The target is a DUF982 domain-containing protein from Hyphomicrobiales.

Target sequence: MVQRLDIRSARYDRMGECVLMNGRQITLAVTRDALEALYDRAFEPEEAVLKAVEEVRRLTRLAEIVPADDGRVLITREWLLNHGRYLPAGAQGR

Starting minibinder: SRTFTFRFADGRSIRARVVRASMDEETGIARVELEFPDPPSRSIEVEFEREPPPAVRELLERYFRRR

A model of the two together, with the target as the first chain:
Amino acid sequence: MVQRLDIRSARYDRMGECVLMNGRQITLAVTRDALEALYDRAFEPEEAVLKAVEEVRRLTRLAEIVPADDGRVLITREWLLNHGRYLPAGAQGR
Amino acid sequence: SRTFTFRFADGRSIRARVVRASMDEETGIARVELEFPDPPSRSIEVEFEREPPPAVRELLERYFRRR
Repeated sequence: MVQRLDIRSARYDRMGECVLMNGRQITLAVTRDALEALYDRAFEPEEAVLKAVEEVRRLTRLAEIVPADDGRVLITREWLLNHGRYLPAGAQGR
Repeated sequence: SRTFTFRFADGRSIRARVVRASMDEETGIARVELEFPDPPSRSIEVEFEREPPPAVRELLERYFRRR
């Protein structure tokens, strides 16, 4: 699974207000407000990109449970709020 | 290549090694290849637009000045 996402590059997409993380086969899109919900802090665009890259292992694990649509996995704040059991505060073992 | 601390205006910092950086003269896009201290992950290339925010601009200026 990690090989499928094998993230090689990242950039900020101002149109979508998200970090685009490109893997070999799949693109992971994580919205800025999703990152803000995950880490309970505000991010400017460049901070969001750097944070996402720093946390790529965790974001990749999360992406494994999100269905891909046309080669893209999209993680939004709305998705996280509707699936909060996958991201409990401070949680391993949930 | 060299380890840098990326410090943002709110005092938050992120540590990474800059493996390499370059600027596309035609588009002004900077590409910075980063490696974080806790491997085994491979480096990831981050793309910054032409007029990056002050924290990123400071990093690029320090990187190119010191090369």

Every structure and every effect on binding described here is a computed prediction rather than a measurement.

The first trial makes two substitutions in the binder, F6Q and E47V, and predicted binding is stronger. On the first strand, Q6 rests against target L50 as F6 did. On the fourth, V47 keeps the backbone hydrogen bond to target A10 but gives up packing against target R11. Nearby, binder R50 replaces E49 beside target R14, at the cost of a salt bridge. These shifts don't readily explain the gain, and neither substitution can be credited alone. Both enter the template, the best design so far, on which each new trial builds.

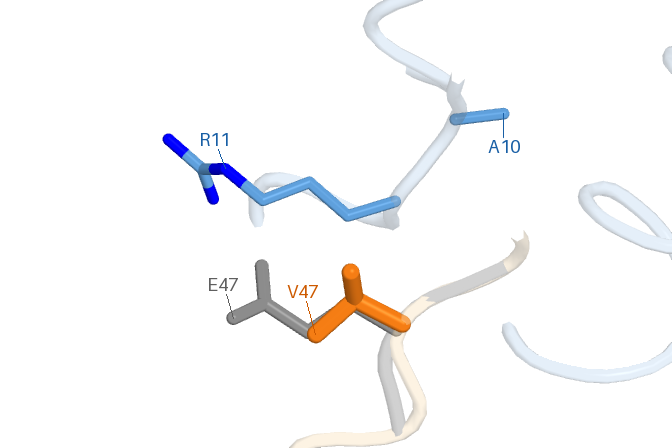
E47V beside target A10 and R11, with the old side chain in gray, the new one in orange and target residues in blue. Here and below, any dashes link polar atoms that lie close in one sampled model; the text goes by what most predictions agree on, which may be fewer bonds.

Next comes I14V, which is expected to hurt badly. From the second strand, isoleucine reaches L50, K51 and E54 on a target helix. Valine, one carbon shorter, reaches only E54, which suggests that the extra length is needed to cover this surface.

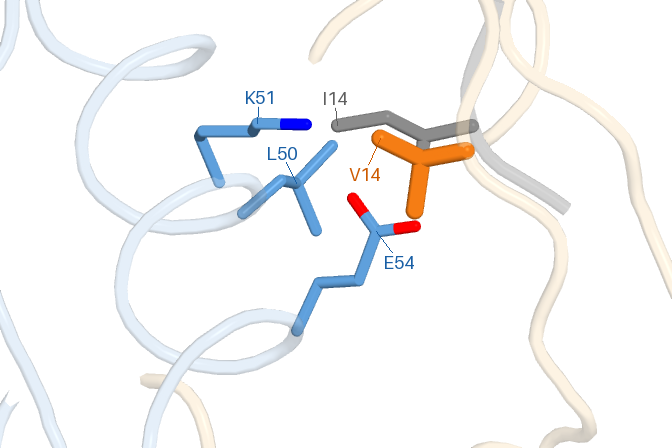
I14V with target L50, K51 and E54.

With P40N, predicted binding is weaker. Either residue only grazes target R57, but the neighboring binder P39 loses its packing against that arginine. Proline's rigidity may hold this loop in position.

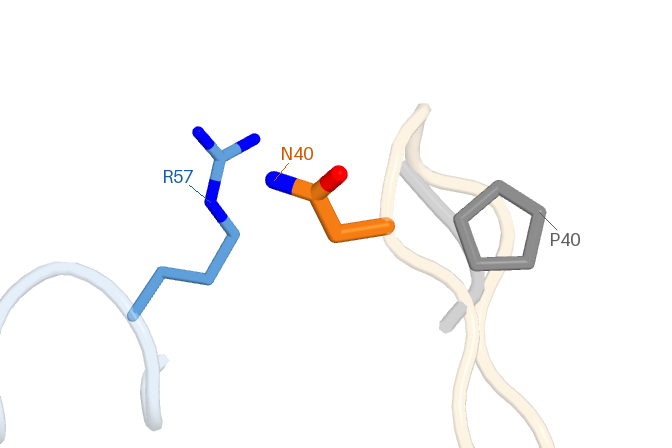
P40N near target R57, with the old binder laid onto the new pose.

L34H, on the third strand, is predicted to be very harmful. Leucine hardly touches target L50, yet with histidine the binder can no longer be placed reliably on the target. Perhaps the polar ring disturbs hydrophobic packing that supports the binding face.

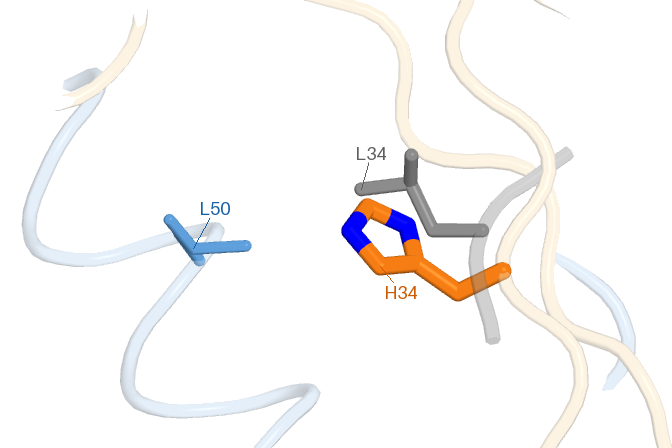
L34H with target L50.

On the fourth strand, I44V is predicted to be harmless. Isoleucine sits against target I7, S9, V53 and V56, and valine keeps all but V56. That last contact appears dispensable, but with nothing gained, the template keeps I44.

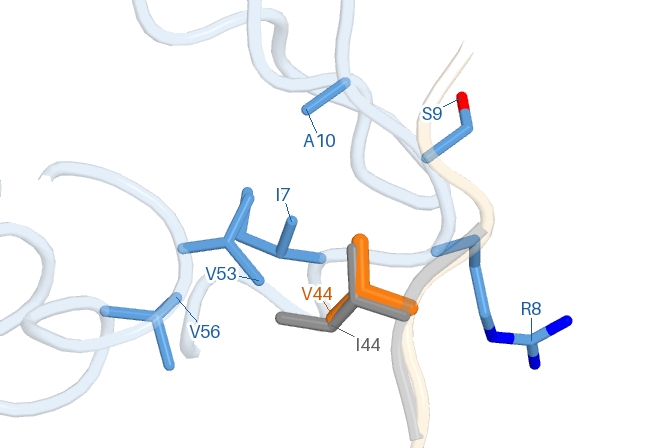
I44V among target I7, R8, S9, A10, V53 and V56.

Back on the first strand, F8W makes predicted binding weaker. Phenylalanine lies against target E47, while tryptophan also spreads over target R41, F43, L50 and K51. Meanwhile binder I14 loses target K51, so the larger ring may be crowding its neighbor. Touching more of the target need not mean fitting it better.

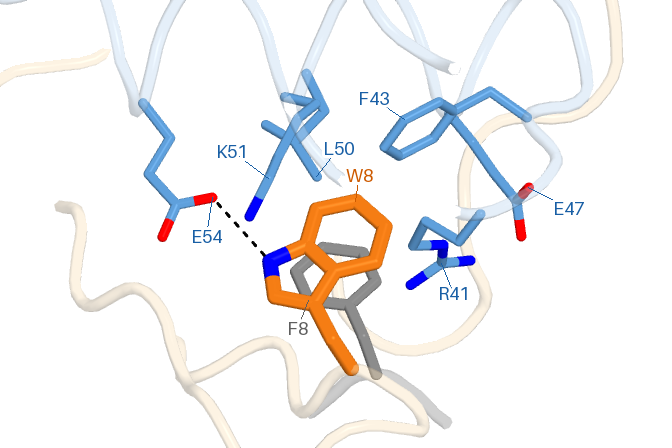
F8W with target R41, F43, E47, L50, K51 and E54, the old binder laid onto the new pose.

The loop substitution P53I is expected to hurt. Proline nestles against target E46 and L50, whereas isoleucine retains only E46. Farther off, binder I44 lets go of target I7, and binder R50 leaves target R14. The compact ring probably helps seat the binder on the helix.

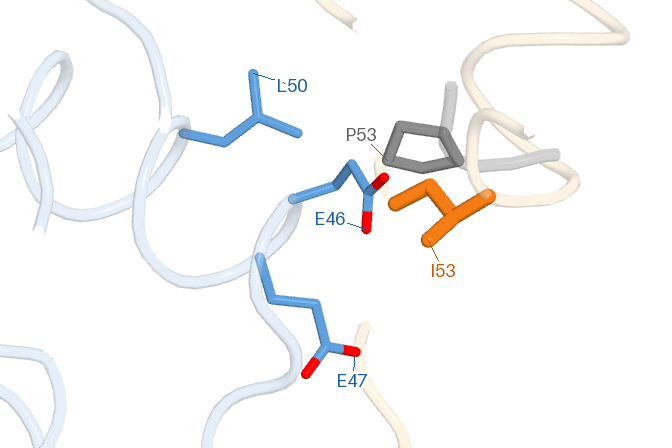
P53I beside target E46, E47 and L50.

The next trial pairs L34F with P39L, and the combination is predicted to be harmful. F34 has no stable contact with the target, and position 39 shifts from target R57 to V56. Binder I14 loses target L50 and K51, although binder F8 picks up L50 and E54, and binder D10 moves its salt bridge from target R41 to K51. Either substitution, or both, could be responsible.

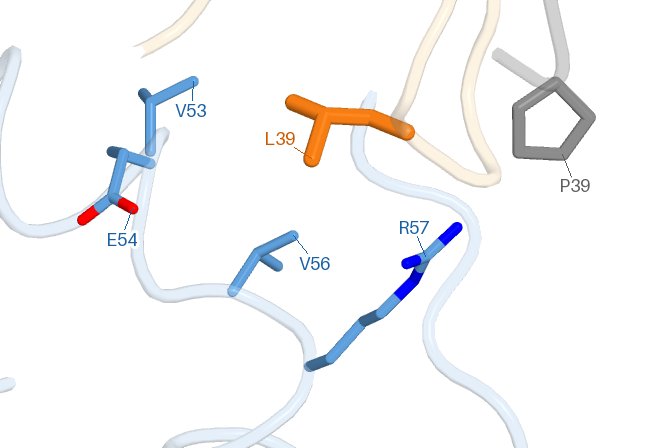
P39L with target V53, E54, V56 and R57, the old binder laid onto the new pose.

Predicted binding is much weaker with S43V. In the loop just before the fourth strand, serine and valine alike merely brush target R8, so direct contacts don't explain the drop. The cause may be indirect: binder I14 loses target K51, binder P39 loses target R57, and binder R42 now has the like charge of target R57 nearby instead of R8.

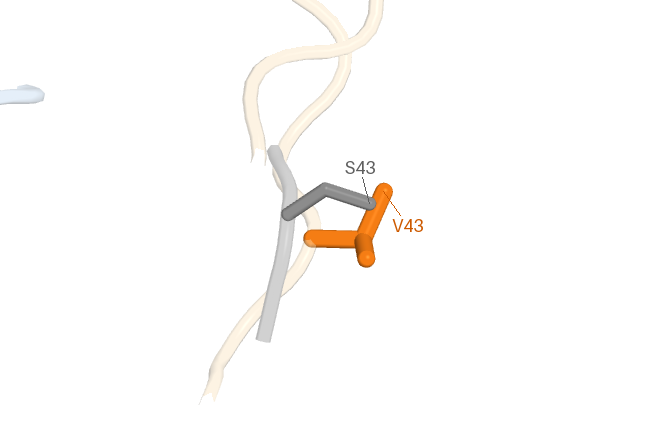
S43V, with no target residue close enough to be drawn.

E45Q leaves predicted binding about the same. Glutamine loses the glutamate's packing against target S9 but preserves the backbone hydrogen bonds to target R8 and A10. Strands pair through their main chains, which is probably why the charge matters little here. E45 stays in the template.

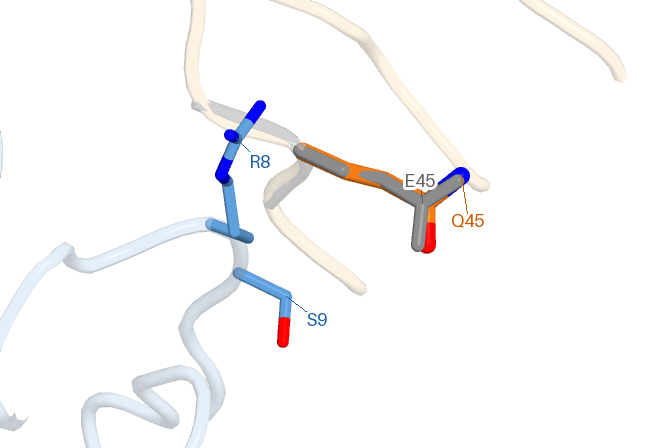
E45Q alongside target R8 and S9.

Now take I44L, which is predicted to be very harmful. Where isoleucine fits against target I7, S9, V53 and V56, leucine leaves the binder without a dependable binding pose. Since valine is tolerated and leucine is the same size as isoleucine, shape is the likely reason. Isoleucine and valine both branch at the beta carbon, which suits a strand and may suit this site between the target's strand and helix.

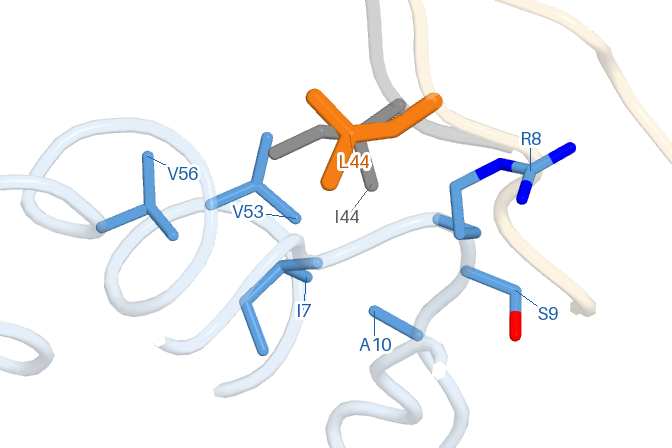
I44L among target I7, R8, S9, A10, V53 and V56.

In the preceding loop, R42L is expected to hurt. Arginine forms a salt bridge with target D6 and lies along target R8 despite their shared charge. Leucine turns to target V56 and R57 instead, and binder I14 loses target K51. The new packing apparently fails to repay what is lost.

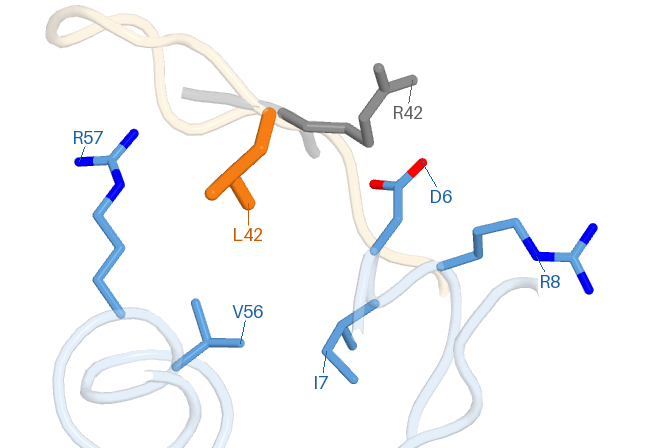
R42L with target D6, I7, R8, V56 and R57.

At the same position, R42M gives weaker predicted binding. Methionine also abandons target D6 and R8 for V56, and binder I14 again loses target K51. New salt bridges from binder D10 and R12 to target K51 and E55 do not rescue it. Both results suggest that a long, charged side chain suits this position better than a hydrophobic one.

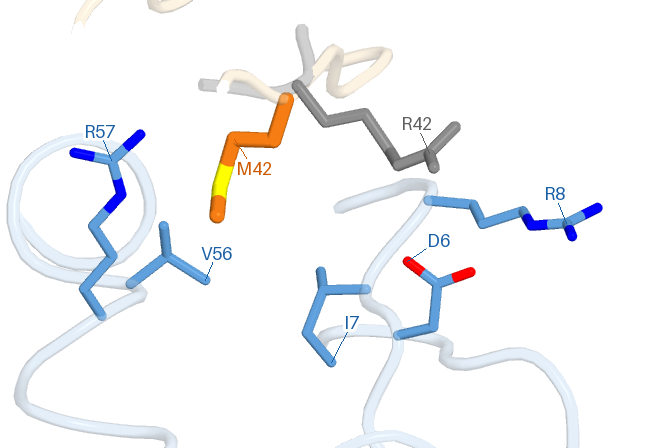
R42M with target D6, I7, R8, V56 and R57.

P39E, in the same loop, is predicted to be helpful. Proline's packing against target R57 disappears, and glutamate finds no steady partner. Elsewhere, binder F8 gains target L50, K51 and E54, while binder D10, I14 and F36 lose target R41, K51 and E54, respectively. The benefit may come from that repacking, or from a negative charge in the vicinity of R57. E39 joins the template.

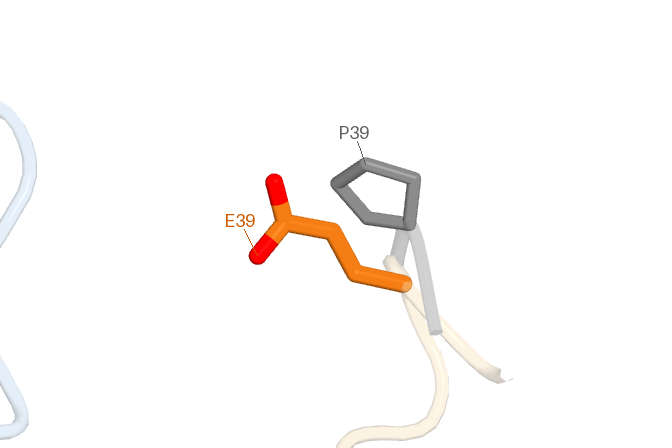
P39E, with the old binder laid onto the new pose and no target residue close enough to be drawn.

When F4L and A9R are made together, predicted binding is far weaker. Position 4, on the first strand, only skims target L50 before and after. In the loop, A9 tucks against target R41, whereas R9 holds no lasting contact, possibly because the arginines repel. Binder F8 and R12 also lose target E54, and binder I14 loses target V53. The two substitutions' effects cannot be separated.

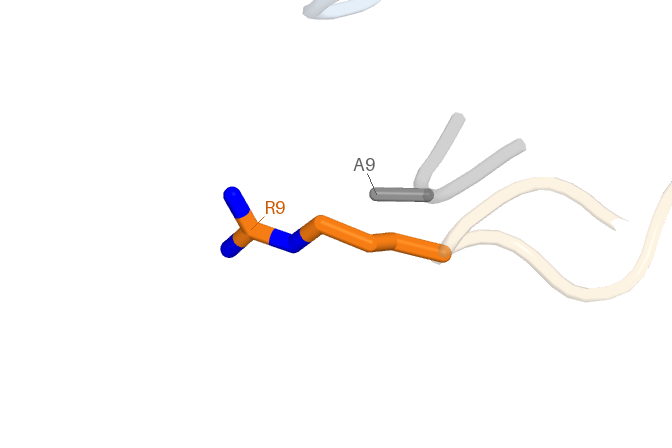
A9R, with the old binder laid onto the new pose and no target residue close enough to be drawn.

Returning to position 43, S43R is expected to help. Like serine, arginine makes only glancing contact with target I7 and R8. The one new interaction puts binder R12 near the like charge of target K51, so the contacts leave the gain unexplained. R43 is carried forward.

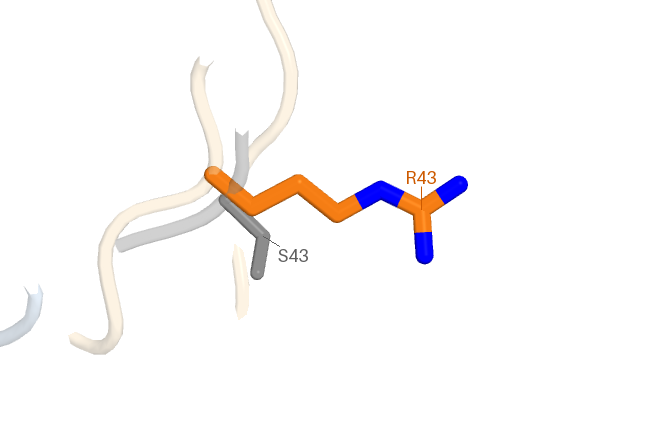
S43R, with no target residue close enough to be drawn.

The best design overall carries F6Q, P39E, S43R and E47V, and its predicted binding is much stronger than that of the starting design, with a confidently modelled interface.

Final sequence: SRTFTQRFADGRSIRARVVRASMDEETGIARVELEFPDEPSRRIEVVFEREPPPAVRELLERYFRRR

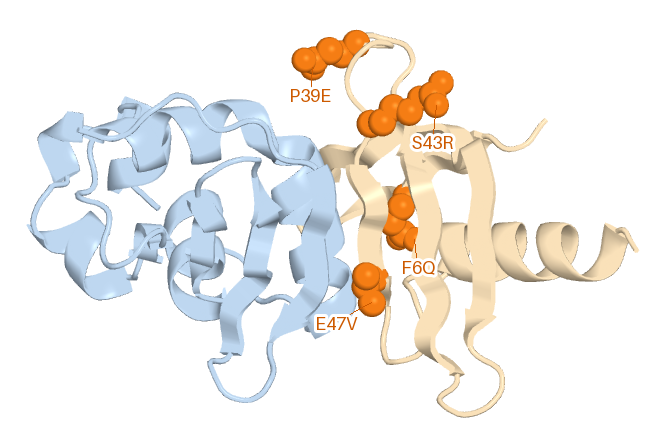
The whole final complex, with the target in pale blue, the binder in pale orange and side chains that differ from the start as orange spheres.

So what does this target want from a binder? The predictions favor a strand that pairs with target R8 and A10 through the backbone of binder positions 45 and 47, where the side chains have some freedom. Beside them, position 44 does best with a beta-branched hydrophobic residue, isoleucine or valine, against target S9 and V53.

They also favor closely fitted packing along the target helix from E46 to E54, supplied by binder F8, I14 and P53, with Q6 and F36 alongside. Binder L34 and P40 seem worth keeping as supports. Around the edge, the preference is for arginine at binder positions 42 and 43 and glutamate at 39. In the final model E39 forms a salt bridge with target R57, while R42 lies against target V56, so its earlier bridge to target D6 may not be essential.

The substitutions to avoid, by these predictions, are those that shorten binder I14, enlarge F8, replace P40 or P53, or put histidine at 34, leucine at 44, valine at 43 or a hydrophobic residue at 42.